Engineer: The target is a VOC family protein from Chloroflexota, possibly just one domain of it: MHTGMLWFDNDPRTTLNVKIQKAMDYYSKKFGRTPDICLVHPSMLDNGKRQVELGNLTIRPYRPVMPGHFWIGVEDQN

The starting binder is an antibody Fv: VH: QVKLVESGGGVVQPGRSLRLSCEASGFTVSSYQMHWVRQAPGKGLEWVAVILRIEGDTYYADSVKGRFTISRDNSKNTVFMQMDSLRAEDTAVYYCHRPRPFNLDGGDYWGQGTLVTVSS VL: DIQMTQSPSTLSASVGDRVTITCRASQFINNFLAWYQQKPGKAPKLLIYKASNLQSGVPSRFSGSGSETHFTLTISSLQPDDVATYYCQENVGNILTFGQGTKVEIK

This is the structural model for those sequences.
């Protein structure tokens, strides 16, 4: 995990996909880098999947991130 | 140079099958979500199917679900669409499409299309 | 599912006119909308991504605006080369949805 940020979004008008895509767009503008990983609480995901794909982003369940919050960042590759 | 080339289109009777191919060059197909988009004569664009990157999950438009199967062969860098139980309303030009990633700088790529005609 | 509705279906204008095409989403899509141009017998060409960003190589007379559910494509001064059909497309998530298209003609 290099650069990451915690993002909160409980807007009832928007789907999870829209919330995550908004967070990705914000991250890219702020850090000048494209995020590749999003961590969310397991309760935010259908069927308890271990990994979900959204465009070129990987979404993983991670219990320490509270519901309604998203950790968006770049996964450590070395 | 990114390039997409579709093939496999033709004229077939209703109820028959065709298999479309999309040969890719300049990139690895398994690194991108790959789509099929079709356009009936004189009509608009209709999204048909996608194959995802990591686990190869697939999604389909309701109009083709259960009849069409998108797949890929990474050794040939090729995406396929098996079209079974073809109907007259499946008549269209079929495009292979690699969309611009919404979170990356990049290009948006289409093949030139392959025509499928389903008629008696 | 998200539905995309364009208006008008056909638009006729003179060279040099300002042309505006609108697109509505059936639900909130933030700014995850693209505009495509398609000429007869050709594959679609991306003009605008994320509602307002001009794709590389696209003339600056094209611009996009809007957010949430209401979007516009504007051609500031219509040229003969702009005769085409234009599509909006939402790209929230892993599937794509196109509007029905707007055919632009010159009077």
């Amino acid at each position: 995990m290099h650069t990451g940020m915690l993002w909160f979004d409980n807007d009832p008008r928007t789907t999870l996909n829209v919330k995550i895509q908004k967070a990705m767009d914000y991250y890219s503008k702020k850090f000048g880098r494209t995020p590749d990983i999003c961590l969310v609480h397991p309760s935010m995901l259908d069927n308890g999947k271990r990994q979900v794909e959204l465009g070129n982003l990987t979404i993983r369940p991670y219990r320490p991130v509270m519901p309604g919050h998203f950790w968006i960042g770049v996964e450590d590759q070395n | 140079q990114v390039k997409l080339v579709e093939s496999g289109g033709g004229v077939v009777q209703p109820g028959r099958s065709l298999r479309l191919s999309c040969e890719a060059s300049g990139f690895t197909v398994s690194s991108y979500q790959m789509h099929w988009v079709r356009q009936a004569p004189g009509k608009g664009l209709e999204w048909v199917a996608v194959i995802l990157r990591i686990e190869g999950d697939t999604y389909y438009a309701d109009s083709v679900k259960g009849r069409f199967t998108i797949s890929r062969d990474n050794s040939k860098n090729t995406v396929f669409m098996q079209m079974d139980s073809l109907r007259a309303e499946d008549t269209a030009v079929y495009y292979c499409h690699r969309p611009r990633p919404f979170n990356l700088d990049g290009g948006d790529y289409w093949g030139q299309g392959t025509l499928v005609t389903v008629s008696s | 599912d998200i539905q995309m509705t364009q208006s008008p279906s056909t638009l006729s204008a003179s060279v040099g006119d300002r042309v505006t095409i609108t697109c509505r989403a059936s639900q909130f899509i933030n700014n995850f909308l693209a505009w495509y141009q398609q000429k007869p017998g050709k594959a679609p060409k991306l003009l605008i991504y994320k509602a307002s960003n001009l794709q590389s190589g696209v003339p600056s007379r094209f611009s996009g605006s809007g957010s949430e559910t209401h979007f516009t494509l504007t051609i500031s001064s219509l040229q003969p080369d702009d005769v085409a059909t234009y599509y909006c497309q939402e790209n929230v998530g892993n599937i794509l949805t196109f509007g029905q298209g707007t055919k632009v003609e010159i009077k």

Where does it sit?

Analyst: VL faces the target helix bearing Val18, Gln21, Lys22 and Asp25, while VH meets the strand around Glu53 and the loop residues Thr34 and Asn56. Numbering is sequential along each chain, and residues without a VH or VL label are the target's. All structures and effects on binding here are computed, not measured.

Engineer: How does VH E55W with VL V92I compare in predicted affinity with the incumbent, our best design so far? VH Glu55 has no steady contact, and VL Val92 rests against Asn17 and Val18.

Analyst: It falls far short, with no reliable pose. The larger isoleucine may crowd the helix, but this pair cannot separate the changes.

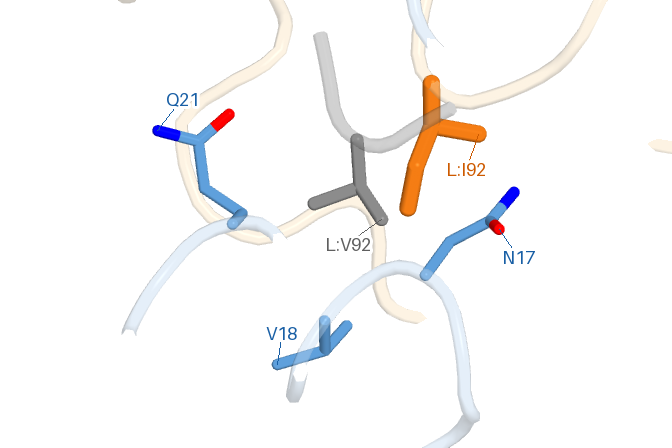
VL V92I near Asn17, Val18 and Gln21, with the old side chain gray, the new one orange and target residues blue. The close-ups each come from a single predicted structure, whose polar contacts are dashed; the text follows the consensus of the predictions, so the two can differ.

Engineer: Does VL G93L compromise predicted binding? This CDR-L3 glycine only grazes Asn17, Gln21 and Leu54.

Analyst: No, it roughly matches the incumbent, which stays. The leucine lies against Gln21, Leu54 and Gly55, and its backbone hydrogen-bonds to Gln21. Lost VH contacts with Gly55 and Asn56 may offset that.

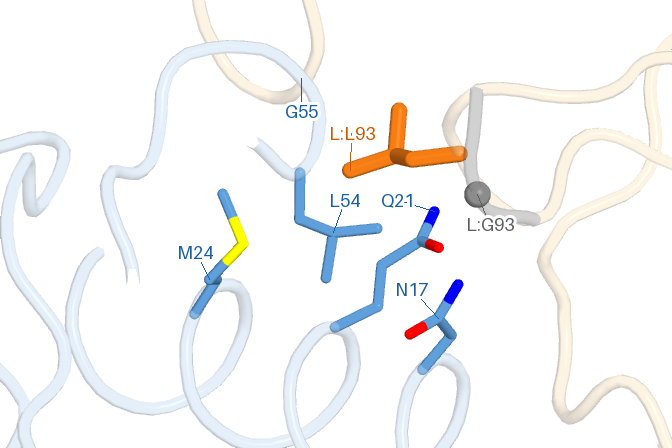
VL G93L beside Asn17, Gln21, Leu54 and Gly55.

Engineer: Combine VL V92I and G93L, at those same helix-facing positions. Is the variant modelled as tighter or looser?

Analyst: Looser. VL Ile92 still meets Asn17 and Val18, but VL Leu93 now leans on Asn17, and VL Asn94 loses its hydrogen bond to Gly55. Since G93L alone is tolerated, the isoleucine probably strains the fit.

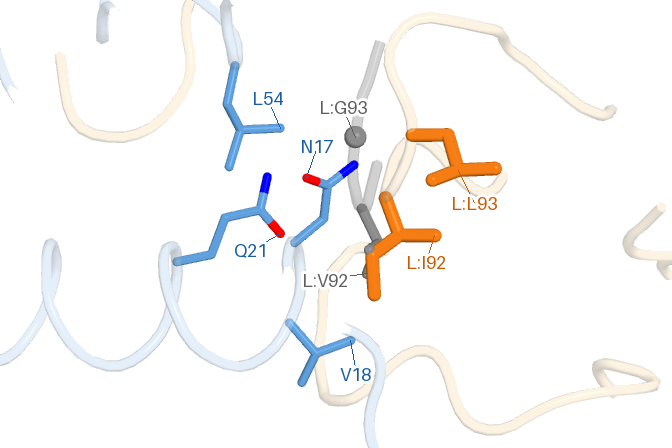
VL V92I and G93L near Asn17, Val18, Gln21 and Leu54.

Engineer: True or false: VH L52I with VL F28V would cost predicted binding. VH Leu52 touches Glu53, and VL Phe28 covers Arg13, Thr14 and Val18.

Analyst: True, a great deal, and no convincing pose emerges. Valine offers less surface than the ring, and isoleucine branches closer to the backbone than leucine. Either could matter.

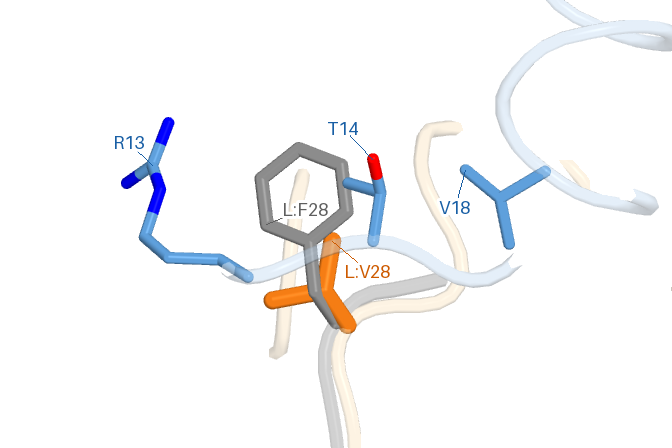
VL F28V overlaid on the incumbent's pose, near Arg13, Thr14 and Val18.

Engineer: How does VH R53N compare? This CDR-H2 arginine forms a salt bridge with Glu53 and hydrogen-bonds to the backbone of Gly55 and Asn56.

Analyst: It is predicted to fall far below the incumbent, without a dependable pose. Asparagine has neither the charge nor the reach, so the arginine looks like an anchor.

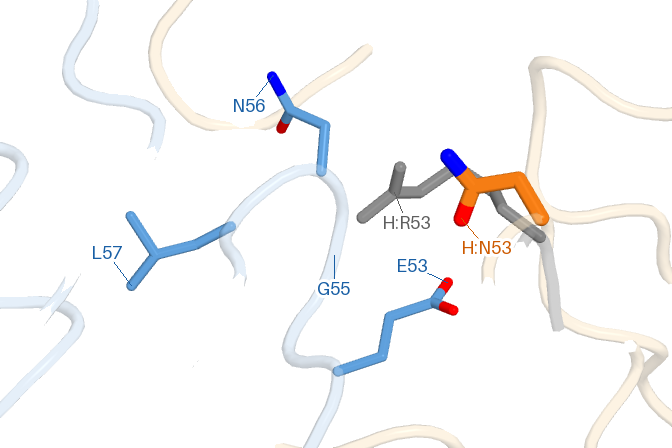
VH R53N overlaid on the incumbent's pose, near Glu53, Gly55 and Asn56.

Engineer: Do VL I29T and F32V compromise binding? In CDR-L1, VL Ile29 has no lasting contact, while VL Phe32 lies on Gln21 and Lys22.

Analyst: Yes, severely in the prediction, and the complex has no trustworthy pose. Valine probably cannot cover those long side chains as a ring does, though threonine might also unsettle the loop.

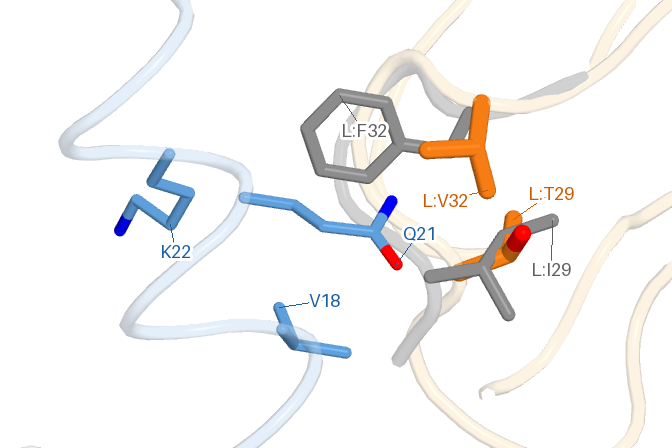
VL F32V and I29T overlaid on the incumbent's pose, near Val18, Gln21 and Lys22.

Engineer: Is VH E55W with VH N103P expected to be tighter or looser? VH Glu55 has no regular partner. VH Asn103, in CDR-H3, touches Met24 and Thr34, with a backbone hydrogen bond to the latter.

Analyst: Tighter, and it becomes the incumbent. The tryptophan lies against Arg50 and hydrogen-bonds to the Gln51 backbone, while the proline nestles among Thr34, Pro35, Asn56 and Leu57. VH Asp57 also gains a salt bridge with Arg50. Added surface and a stiffer loop could both help, so neither change gets sole credit. Evidently the tryptophan can be accommodated, which casts more suspicion on VL V92I in their earlier pairing.

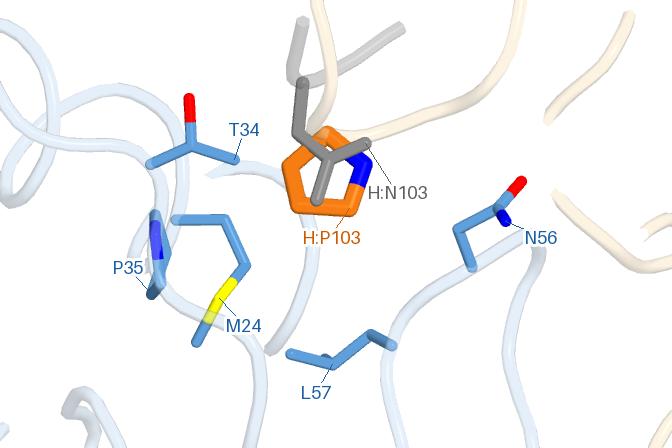
VH N103P among Met24, Thr34, Pro35, Asn56 and Leu57.

Engineer: True or false: VH L104E would cost binding. The leucine sits against Thr34 and Asn56.

Analyst: False; it gains predicted binding and is carried forward. The glutamate hydrogen-bonds to Asn56, and VH Arg53 recovers a bond to that residue's backbone, although VH Ser31 and VH Gln33 lose contacts. This polar patch seems to prefer a hydrogen-bond acceptor to a hydrocarbon.

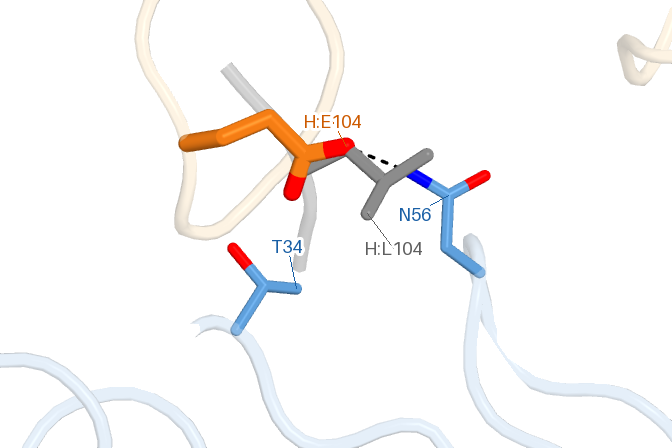
VH L104E beside Thr34 and Asn56.

Engineer: How does VL N30H with VL N91T compare? VL Asn30 touches Lys22, and the backbone of VL Asn91 hydrogen-bonds to Gln21.

Analyst: It outperforms the incumbent in the prediction and replaces it. Both contacts persist, and VL Phe32 now also reaches Val18. The loops may seat better on the helix, but such similar contacts don't reveal which change helps.

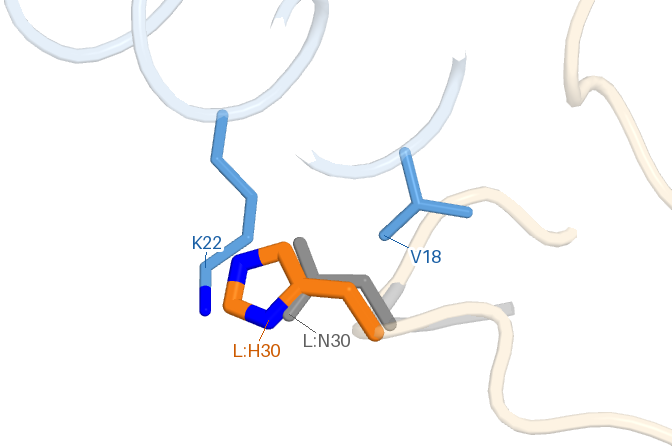
VL N30H near Val18 and Lys22.

Engineer: Do VH I54A and VL F28G compromise predicted binding? VH Ile54 touches Glu53 and bonds to it through its own backbone. VL Phe28 now rests on Arg13.

Analyst: Yes, they do. The alanine keeps both interactions with Glu53, whereas the glycine leaves Arg13 and only brushes Val18. Losing the ring is a plausible cause, though not an isolated one.

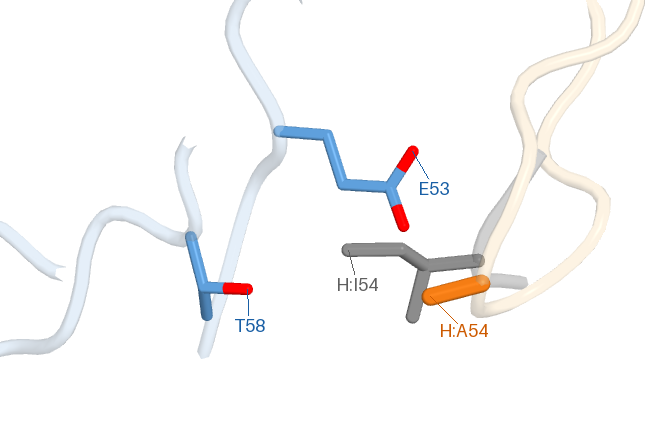
VH I54A near Glu53 and Thr58.

Engineer: Is VL G93D modelled as tighter or looser? The glycine's backbone now hydrogen-bonds to Gln21.

Analyst: Looser. The aspartate bonds to Asn17 instead, and VL Phe32 slips off Val18. Leucine was tolerated here in the starting design, so placing a charge in the interface is a likelier problem than size alone.

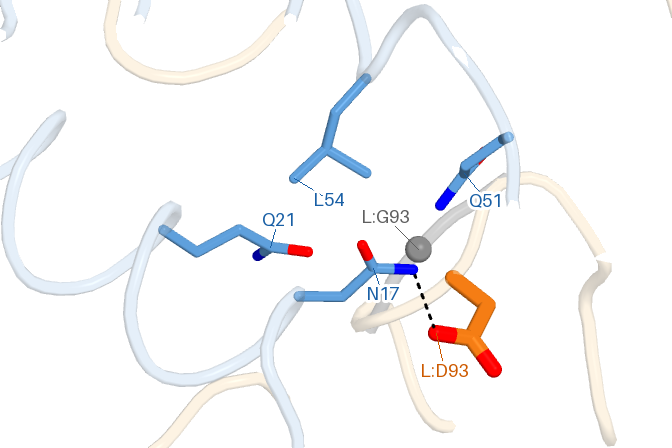
VL G93D among Asn17, Gln21, Gln51 and Leu54.

Engineer: True or false: VH Q33R with VL I29R would cost binding. VH Gln33 now just skims Glu53 and Gly55, and VL Ile29 skims Val18.

Analyst: True; the predicted loss is large, with no credible pose. Despite the nearby glutamate, there may be no room for another arginine, or VL Ile29 may be needed to support its loop.

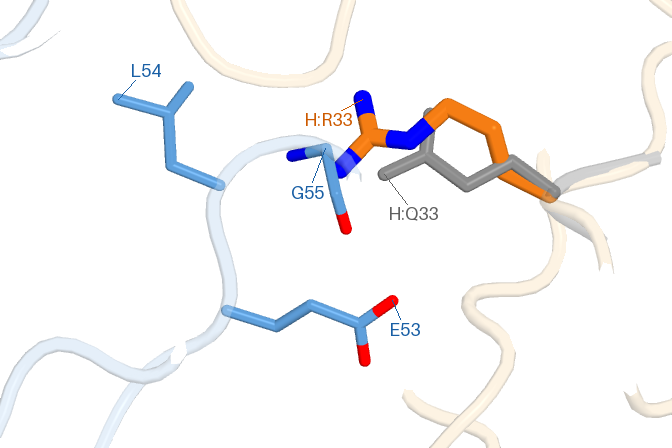
VH Q33R overlaid on the incumbent's pose, near Glu53, Leu54 and Gly55.

Engineer: How does VH L52R with VL F28L compare? The current residues lie against Glu53 and Arg13, respectively.

Analyst: Its predicted affinity falls short. The arginine forms a salt bridge with Glu53, and the leucine touches Arg13 and Thr14. However, VH Asp57 ends up close to Glu53, and that repulsion may cancel the benefit. The missing aromatic ring could also count.

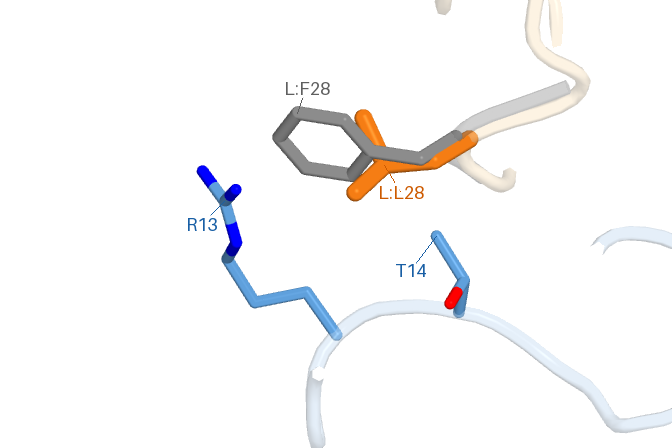
VL F28L beside Arg13 and Thr14.

Engineer: Does reverting with VH E104L and VL H30N compromise binding? The glutamate bonds to Asn56, and the histidine touches Lys22.

Analyst: Yes, the prediction drops sharply. The leucine returns to Thr34 and Asn56, and the asparagine still meets Lys22. VH Ser31 and VH Gln33 regain contacts, but VH Arg53 loses a bond to Asn56, and CDR-H3 lets go of Asp25 and Ser28. That fits the glutamate's earlier benefit, though the histidine may contribute too.

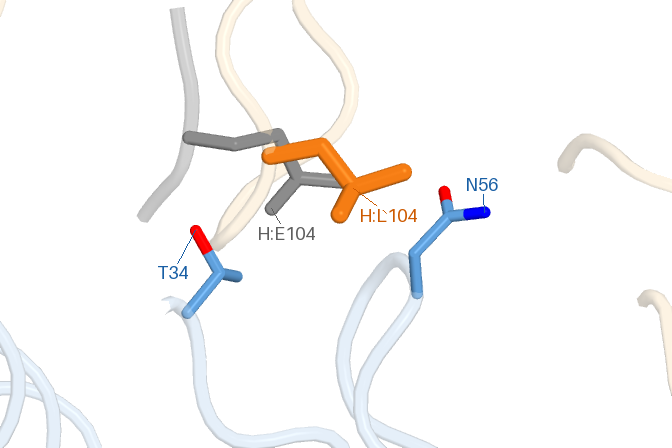
VH E104L near Thr34 and Asn56, with the old binder overlaid on the new pose.

Engineer: Is VL N31D tighter or looser? The asparagine has no consistent target contact.

Analyst: Neither; predicted affinity is about the same, so the incumbent stays. The aspartate comes near the like-charged Asp25, VL Asn94 gains contact with Leu54, and VH Pro103 leaves Met24. These shifts apparently amount to little.

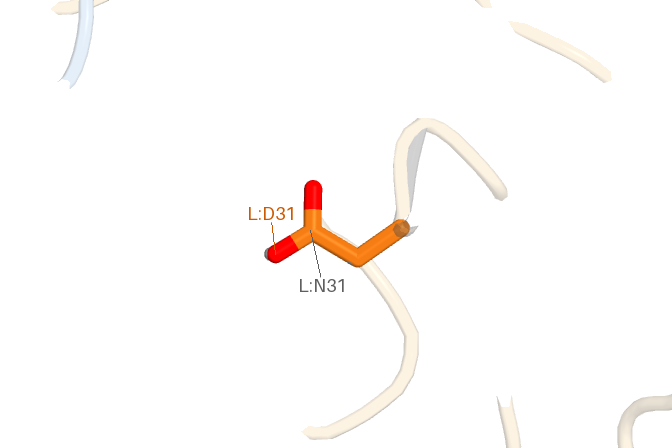
VL N31D, with no target residue close enough to be drawn.

Engineer: True or false: VL T91N with VL N94I would cost binding. VL Thr91 bonds to Gln21 through its backbone, and VL Asn94 bonds to the backbone of Glu53 and Gly55.

Analyst: True, predicted binding weakens. The restored asparagine keeps the Gln21 bond, but the isoleucine merely touches Gln51. Its side chain cannot hydrogen-bond to the strand, which is the likelier cause, although the reversion may share the blame.

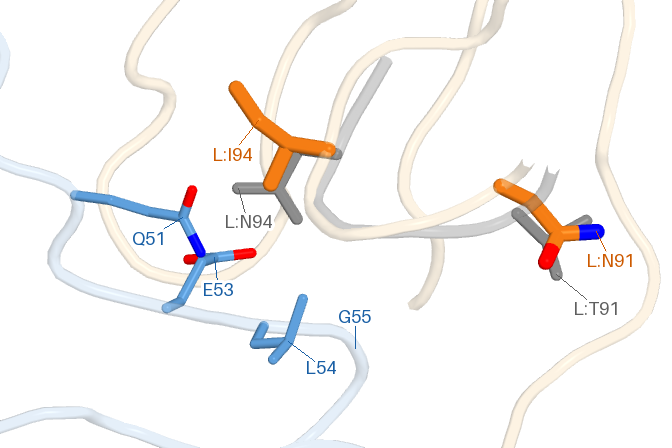
VL N94I and T91N near Gln51, Glu53, Leu54 and Gly55.

Engineer: How does VH I54L with VL T91D compare? The current residues make backbone hydrogen bonds to Glu53 and Gln21, respectively.

Analyst: It is predicted to fall far short. The leucine holds Glu53 and adds Thr58, and VH Gln33 regains contacts. But the aspartate loses the Gln21 bond, and VL Phe32 leaves Val18. I suspect the charge, since neutral asparagine and threonine both keep that bond, but the changes are not separated.

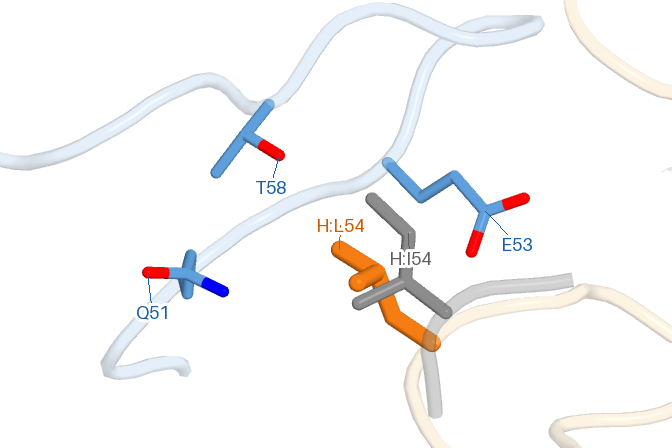
VH I54L near Gln51, Glu53 and Thr58.

Engineer: Which design is best overall?

Analyst: The one carrying VH E55W, N103P and L104E with VL N30H and N91T. It has a confidently modelled interface and is predicted to bind far better than the start: VH: QVKLVESGGGVVQPGRSLRLSCEASGFTVSSYQMHWVRQAPGKGLEWVAVILRIWGDTYYADSVKGRFTISRDNSKNTVFMQMDSLRAEDTAVYYCHRPRPFPEDGGDYWGQGTLVTVSS VL: DIQMTQSPSTLSASVGDRVTITCRASQFIHNFLAWYQQKPGKAPKLLIYKASNLQSGVPSRFSGSGSETHFTLTISSLQPDDVATYYCQETVGNILTFGQGTKVEIK

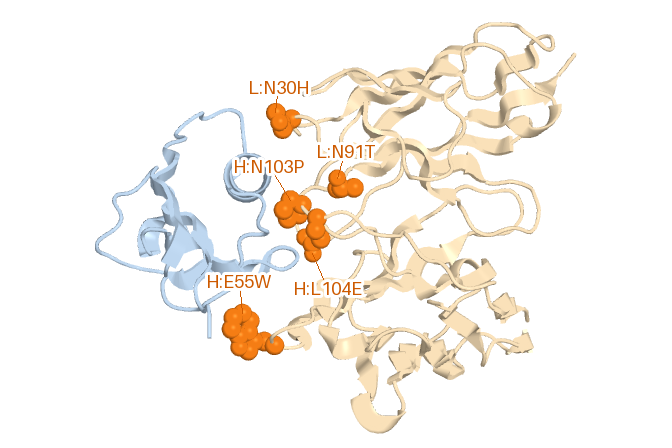
The final complex, with the target pale blue, the binder pale orange and side chains that differ from the start as orange spheres.

Engineer: So what does this target want from a binder?

Analyst: The predictions favor polar partners around Asn56: a long, positive arginine at VH 53 and a glutamate at VH 104. These two have the clearest support, from single changes. On the strand, they favor VH Ile54 and VL Asn94 hydrogen-bonding to Glu53, with VH Asp57 pairing with nearby Arg50. A broad tryptophan at VH 55, covering Gln51, Val52 and Thr58, is favored jointly with a rigid proline at VH 103.

Along the helix, the favored design places aromatic rings at VH 102 and VL 32 over Gln21, VL Lys50 against Asp25, and VL Phe28 on neighboring Arg13. VL His30 and VL Thr91 are supported as a pair, and compact, neutral residues at VL 91 to 93 fit around Val18 and Gln21.

The predictions argue against shortening VH Arg53 or putting aspartate at VL 93. With less certainty, because the changes come in pairs, they also disfavor aspartate at VL 91, isoleucine at VL 92 or 94, replacing VL Ile29, shrinking the CDR-L1 phenylalanines, and adding arginines near Glu53.